Q: The target is the protein component of ribonuclease P from Alphaproteobacteria, or possibly one domain of it, and the binder is a nanobody.

Target sequence: MRRRADFLALRQAQGCSTKSFLAVKRPRNDDDSTIRFGFTVTKKIGKAVRRNRIRRRLREAARAVGPGHGEPGCDYVLIARAAAADRGWSALLDDLRRALLSLARNPK

Starting nanobody: QWQLVESGGGLVQAGGSLRLSCTASGRIFNLVAEGWYRQTAGNEREWVAYIYAGGSTNYADSVKGRFTISRDNAKNTVYLQMNSLKPEDTAVYYCAAVTELPKNENYLTLKLSWGQGTPVTVSS

Where does the nanobody sit?

A: On a site formed by a strand, a helix and a loop. CDR3 runs along the strand, its L108 and L110 making backbone hydrogen bonds with target F37 and I35. Binder L108 also reaches the helix around target R63, while all three CDRs and the framework meet the loop around target P67. Numbering is sequential along each chain, with no antibody scheme.

Q: How is each trial judged?

A: Against the template, meaning the best design so far. Structures and binding changes alike are computed predictions, not measurements.

Q: The first trial combines F29P and Y107G. Is this variant predicted to be a poorer binder than the starting design?

A: No, about equivalent, so the template stays. Position 29 in CDR1 has no stable target contact with either residue. In CDR3, glycine gives up the tyrosine's packing against target R36 but keeps the backbone hydrogen bond to target R59, which needs no side chain. The ring appears dispensable here.

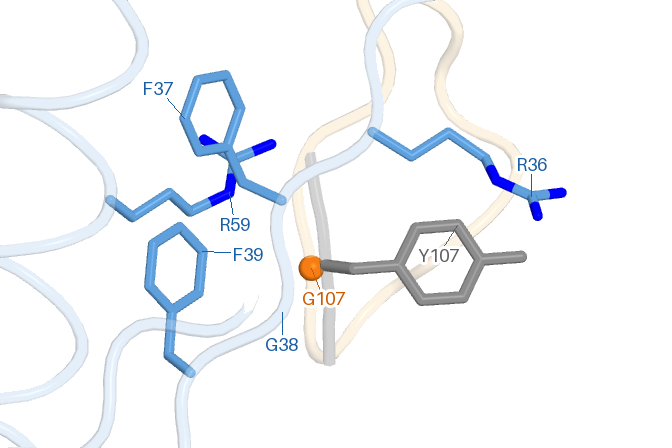
Y107G near target R36 and R59, with the old side chain gray, the new one orange and target residues blue. Only one of the repeated predictions is pictured each time, with dashes for its possible hydrogen bonds; some don't hold up in repeat predictions, and the text doesn't count them.

Q: Is L101Q expected to make the nanobody a weaker binder?

A: Not weaker, just equivalent, and it is not kept. This CDR3 leucine only grazes target T34, and glutamine finds no lasting partner. Binder N104 gains a backbone hydrogen bond to target R59, with no evident benefit.

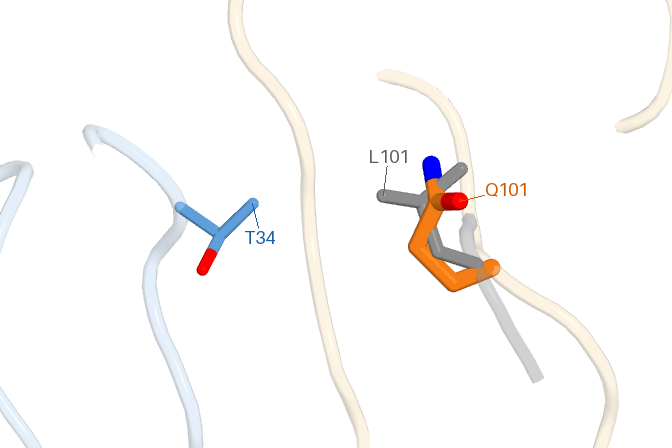
L101Q beside target T34.

Q: Tighter or looser predicted binding after T109Y?

A: Tighter, and this becomes the template. Position 109 lies between the two CDR3 leucines that pair with the target strand. Threonine touches target T34, whereas tyrosine reaches both T34 and R36, probably because its broad ring covers more of the strand and suits an arginine's long side chain. Binder Y107 and L112 also gain contacts with target G38 and P72, respectively.

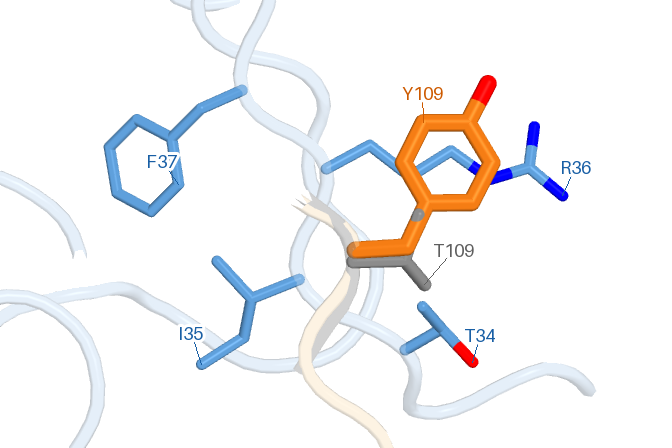
T109Y alongside target T34, I35, R36 and F37.

Q: Does Y50R with E105D make the binder stickier in the model?

A: No, about equally sticky, so neither is adopted. In CDR2, arginine still lies against target P67 but loses the tyrosine's hydrogen bond to that backbone and its contact with target G68. In CDR3, the shorter aspartate hardly reaches target R55, which glutamate rests against. Framework contacts with the target loop also go. The contacts do not explain why these losses cost so little.

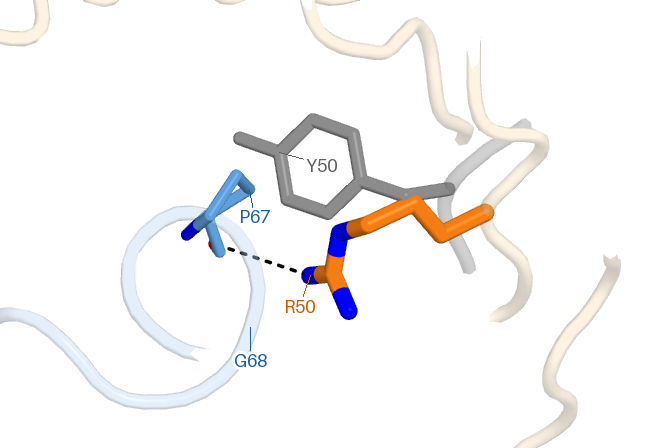
Y50R beside target P67 and G68.

Q: Do N58E and L112I together render the nanobody less effective at binding, as modelled?

A: No, more effective, and both enter the template. In CDR2, asparagine only brushes target H69, while glutamate hydrogen-bonds to it and forms a salt bridge with target R97. In CDR3, isoleucine preserves leucine's packing against target I35 and P72 and its backbone bond to S33. Framework W114 also engages target S33, although binder W47 and Y109 lose touch with target H69 and T34. The new charge pair might help, but this trial isolates neither substitution.

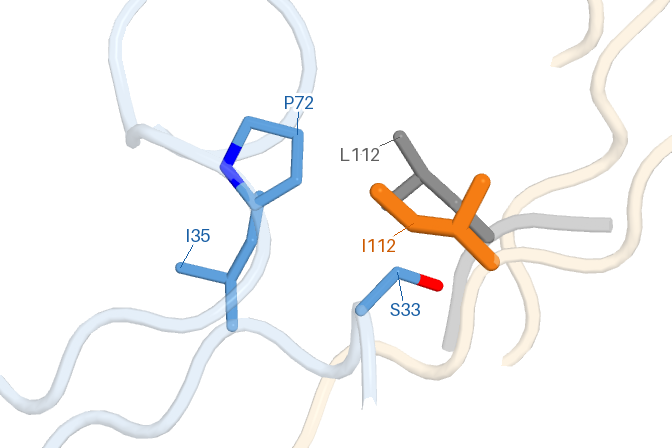
L112I among target S33, I35 and P72.

Q: Is the variant with V98Y, E105P and Y109R a poorer predicted binder than the template?

A: Yes, poorer, and it is set aside. All three lie in CDR3. Y98 keeps valine's contact with target P67 and adds a hydrogen bond to the target's G68 backbone. Proline loses glutamate's salt bridge with target R55. R109 lies against target R36 as tyrosine does, but brings like charges together. A worse charge match to this basic surface is plausible, though the blame cannot be divided.

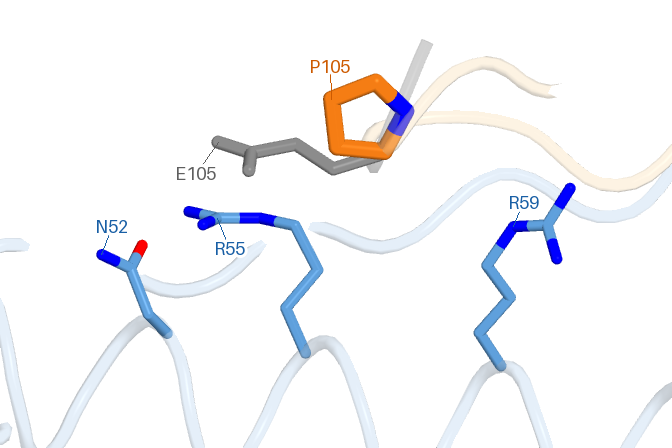
E105P near target N52, R55 and R59.

Q: Does the model give tighter or looser binding after Y50F, L108V and I112K?

A: Looser, so the template stands. F50 touches target G68 but no longer P67. V108 keeps the backbone pairing with target F37 but loses leucine's packing against it. K112 gives up isoleucine's close fit against target I35 and P72 and merely skims the loop. Shortening one hydrophobic side chain and replacing another with a charge could each contribute.

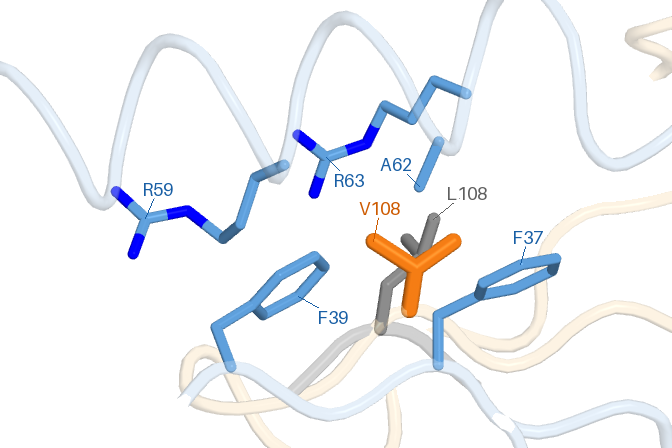
L108V among target F37, F39, R59, A62 and R63.

Q: Are A53S, K103S and Y109T expected to make the binder stickier?

A: No, less sticky, and none is kept. Position 53 in CDR2 has no settled target contact either way. In CDR3, S103 gains a hydrogen bond to target R59 that lysine lacks. T109 touches target T34 as well as R36, but binder I112 and W114 lose their hydrogen bonds to target S33. Removing the tyrosine is the likeliest cause, given its earlier benefit alone.

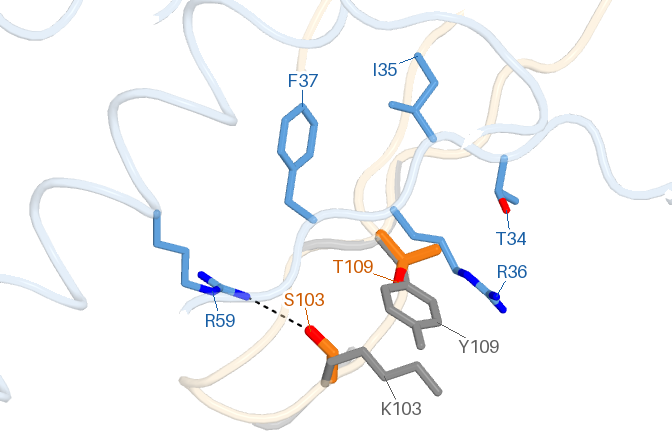
Y109T and K103S with target T34, R36 and R59.

Q: Do Y50I, Y52F and S56R leave the nanobody less effective at binding in the prediction?

A: No, more effective, and all three CDR2 substitutions join the template. I50 retains the packing against target P67 and G68. F52 stays against target A64 and P67, shedding tyrosine's hydrogen bonds to the target backbone. R56 bonds to the backbone of target A64, where serine makes no stable contact, despite nearing the like charge of target R97. Framework W47 gains contacts with target G68 and H69. Nonpolar packing beside a long hydrogen-bond donor may suit this patch, but the credit belongs to the set.

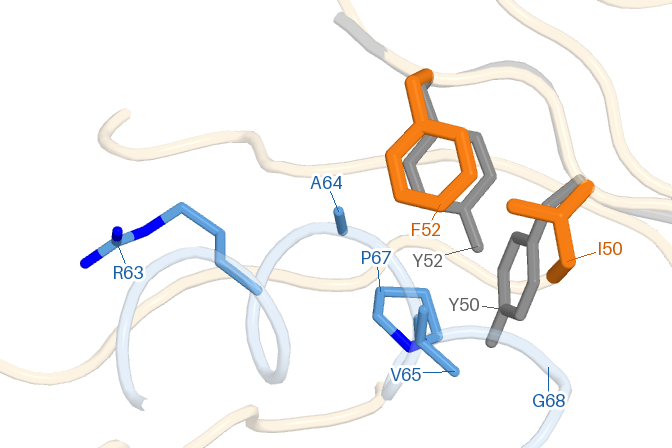
Y52F and Y50I beside target A64, P67 and G68.

Q: Is a variant carrying E105D, L108Y and I112S computed to be a poorer binder?

A: Yes, far poorer, so the template is unchanged. Aspartate again falls short of target R55. Y108 keeps leucine's contacts and adds target R59, while the small, polar S112 loses isoleucine's packing against target S33, I35 and P72. Since E105D also appears in a neutral trial, suspicion falls on the lost hydrophobic contact at 112 or the extra bulk at 108.

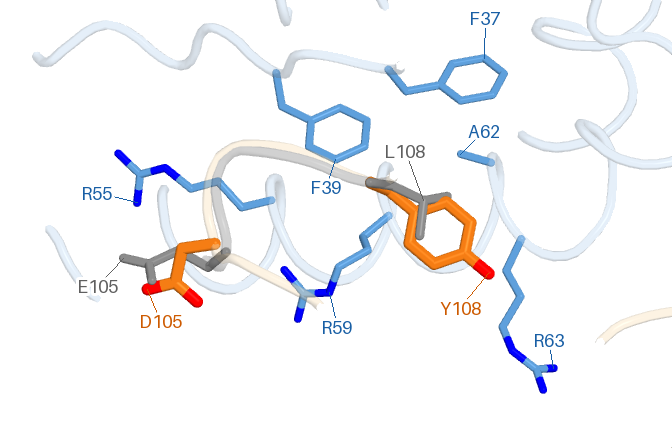
L108Y and E105D with target F37, F39, R55 and R59.

Q: Would reverting two positions, with R56S and Y109T, weaken predicted binding?

A: Yes, greatly, so R56 and Y109 remain. Serine loses the hydrogen bond to the backbone of target A64, and threonine keeps target T34 but loses R36. Binder E105 and N106 also let go of target R55. This fits the value of tyrosine at 109, while leaving the share due to position 56 unknown.

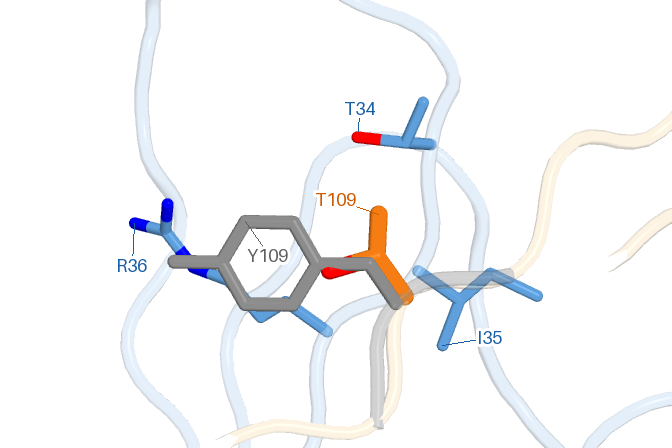
Y109T alongside target T34, I35 and R36.

Q: Tighter or looser modelled binding after F52Y and Y109V?

A: Much looser, and both are dropped. Y52 keeps the ring's packing and regains a hydrogen bond to the backbone of target A64. V109 still touches target T34 and R36, so the local contacts hardly explain the fall. Valine may cover the strand less fully than a ring, and farther away binder I112 and W114 lose interactions with target S33.

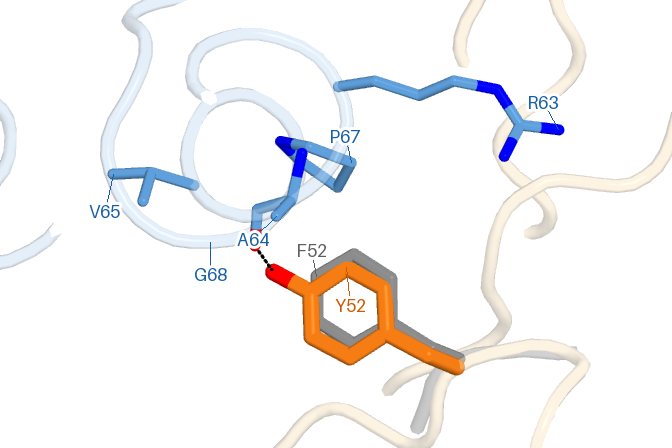
F52Y near target A64, P67 and G68.

Q: Do Y107M, Y109W and L110Y make for a stickier binder in the prediction?

A: No, a far less sticky one, and the template holds. Methionine loses tyrosine's contact with target G38. Tryptophan keeps target R36 but not T34. Y110 preserves the backbone pairing with target I35, but its packing shifts from target G66 and P67 to F37 and P67, while binder L108 loses its own packing against F37. The larger rings may crowd this stretch of CDR3.

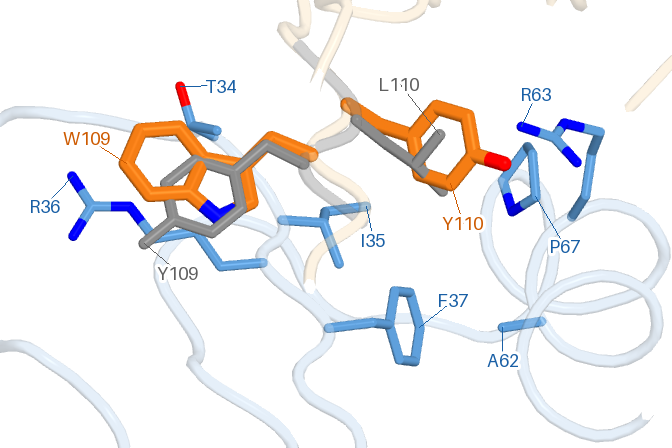
L110Y and Y109W with target T34, I35, R36, F37 and P67.

Q: Is I112L expected to render the nanobody less effective at binding?

A: No, about equally effective, and I112 stays. Leucine packs against target I35 and P72 just as isoleucine does, and makes a backbone hydrogen bond to target S33 in place of packing there. Either isomer seems to suit this nonpolar patch, which suggests that L112I alone does not account for the earlier gain alongside N58E.

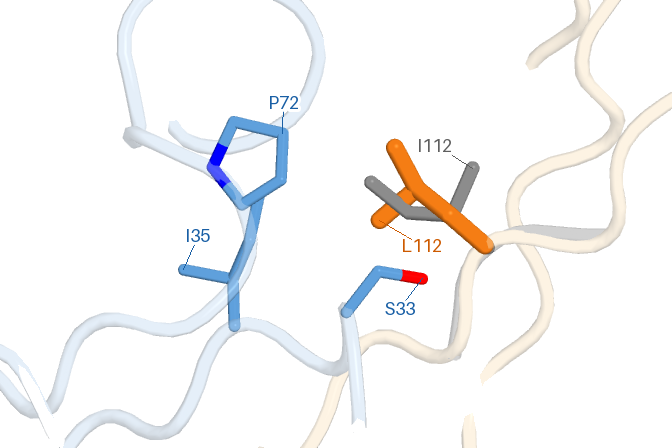
I112L among target S33, I35 and P72.

Q: Is the A33M variant predicted to be a poorer binder than the template?

A: Yes, far poorer, so alanine is retained. Both residues touch target P67 from CDR1, but with methionine, binder I50 loses target P67 and G68, and framework Y37 trades packing against target P72 for a hydrogen bond to the P67 backbone. The longer side chain probably does not fit and pushes the target loop away from its other partners.

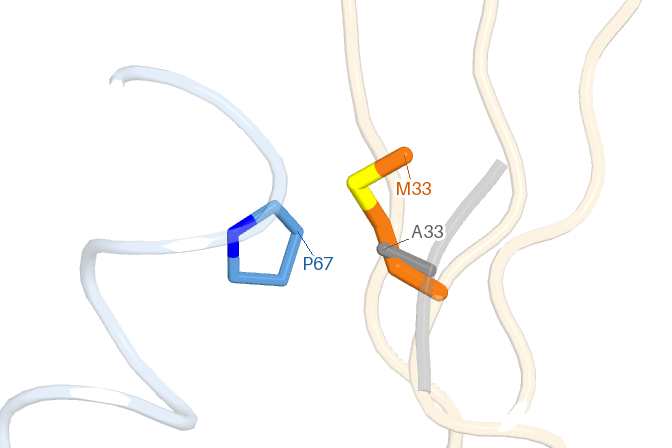
A33M beside target P67.

Q: Would N106S, Y107R and L110V make it a weaker binder in the model?

A: Yes, weaker, and none carries forward. In CDR3, S106 keeps the backbone pairing with target F39 but loses asparagine's hydrogen bond to target R55. R107 exchanges contact with target G38 for a backbone bond to R59. V110 still pairs with target I35 and packs against it, but no longer reaches G66 and P67. Backbone pairing alone seems insufficient to preserve the fit.

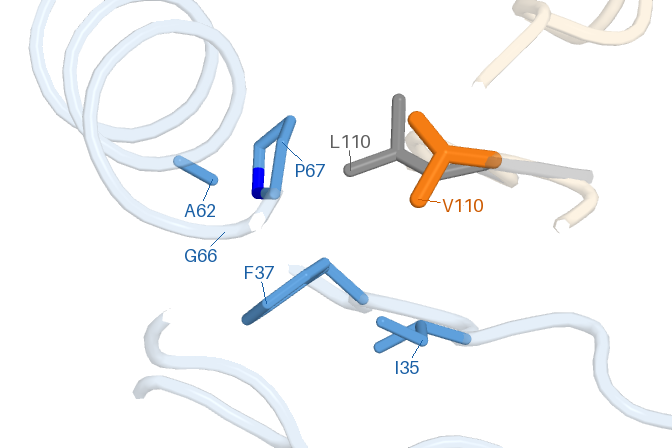
L110V near target I35, G66 and P67.

Q: Tighter or looser computed binding after E58I?

A: Neither, really, so E58 stays. Isoleucine gives up the salt bridge with target R97 and only brushes target P67 and H69. That bridge therefore looks dispensable in this template, perhaps because its attraction is offset by the cost of stripping water from the charges. With I112L also neutral, the gain from N58E and L112I has no clear single source.

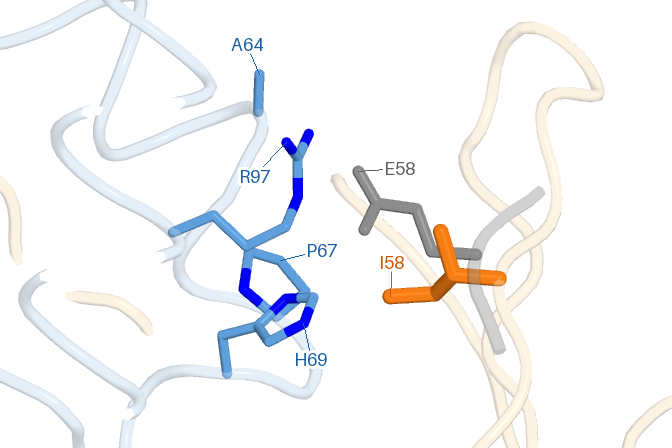
E58I near target P67, H69 and R97.

Q: Which design is best overall?

A: The one carrying Y50I, Y52F, S56R, N58E, T109Y and L112I. It is predicted to bind far better than the starting nanobody, and its interface is modelled with confidence.

Its sequence: QWQLVESGGGLVQAGGSLRLSCTASGRIFNLVAEGWYRQTAGNEREWVAIIFAGGRTEYADSVKGRFTISRDNAKNTVYLQMNSLKPEDTAVYYCAAVTELPKNENYLYLKISWGQGTPVTVSS

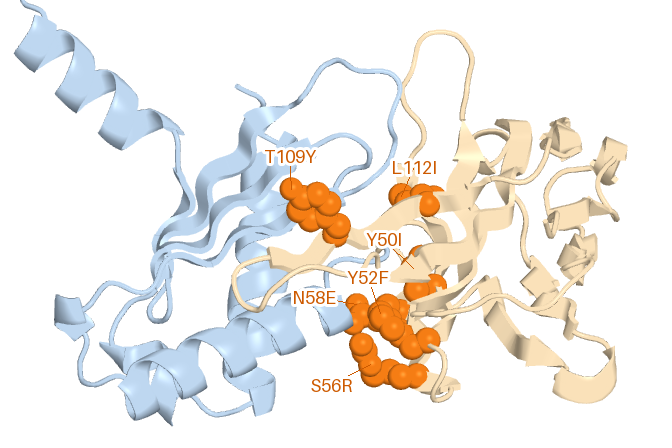
The final complex, with the target pale blue, the binder pale orange and side chains that differ from the start as orange spheres.

Q: What does this target want from a binder?

A: The predictions favor a CDR3 that pairs with the target strand, through the backbones of binder N106, L108 and L110 opposite target F39, F37 and I35. Tyrosine at 109, lying over target T34 and R36, is the one improvement shown in isolation. Leucines at 108 and 110 reach the helix and loop, and either leucine or isoleucine at 112 suits target I35 and P72.

Around target A64 and P67, they favor a small residue at binder position 33 and, as a group, nonpolar I50 and F52 with the hydrogen-bond donor R56. Binder positions 29, 58 and 101 tolerate the substitutions tried.

The clearest thing to avoid is bulk at 33. Variants that replace Y109, resize 108 or 110, or put a polar or charged residue at 112 also fare worse, though always alongside other substitutions. Overall, the predictions favor well-fitted packing along the strand and around target P67 more consistently than extra hydrogen bonds or salt bridges.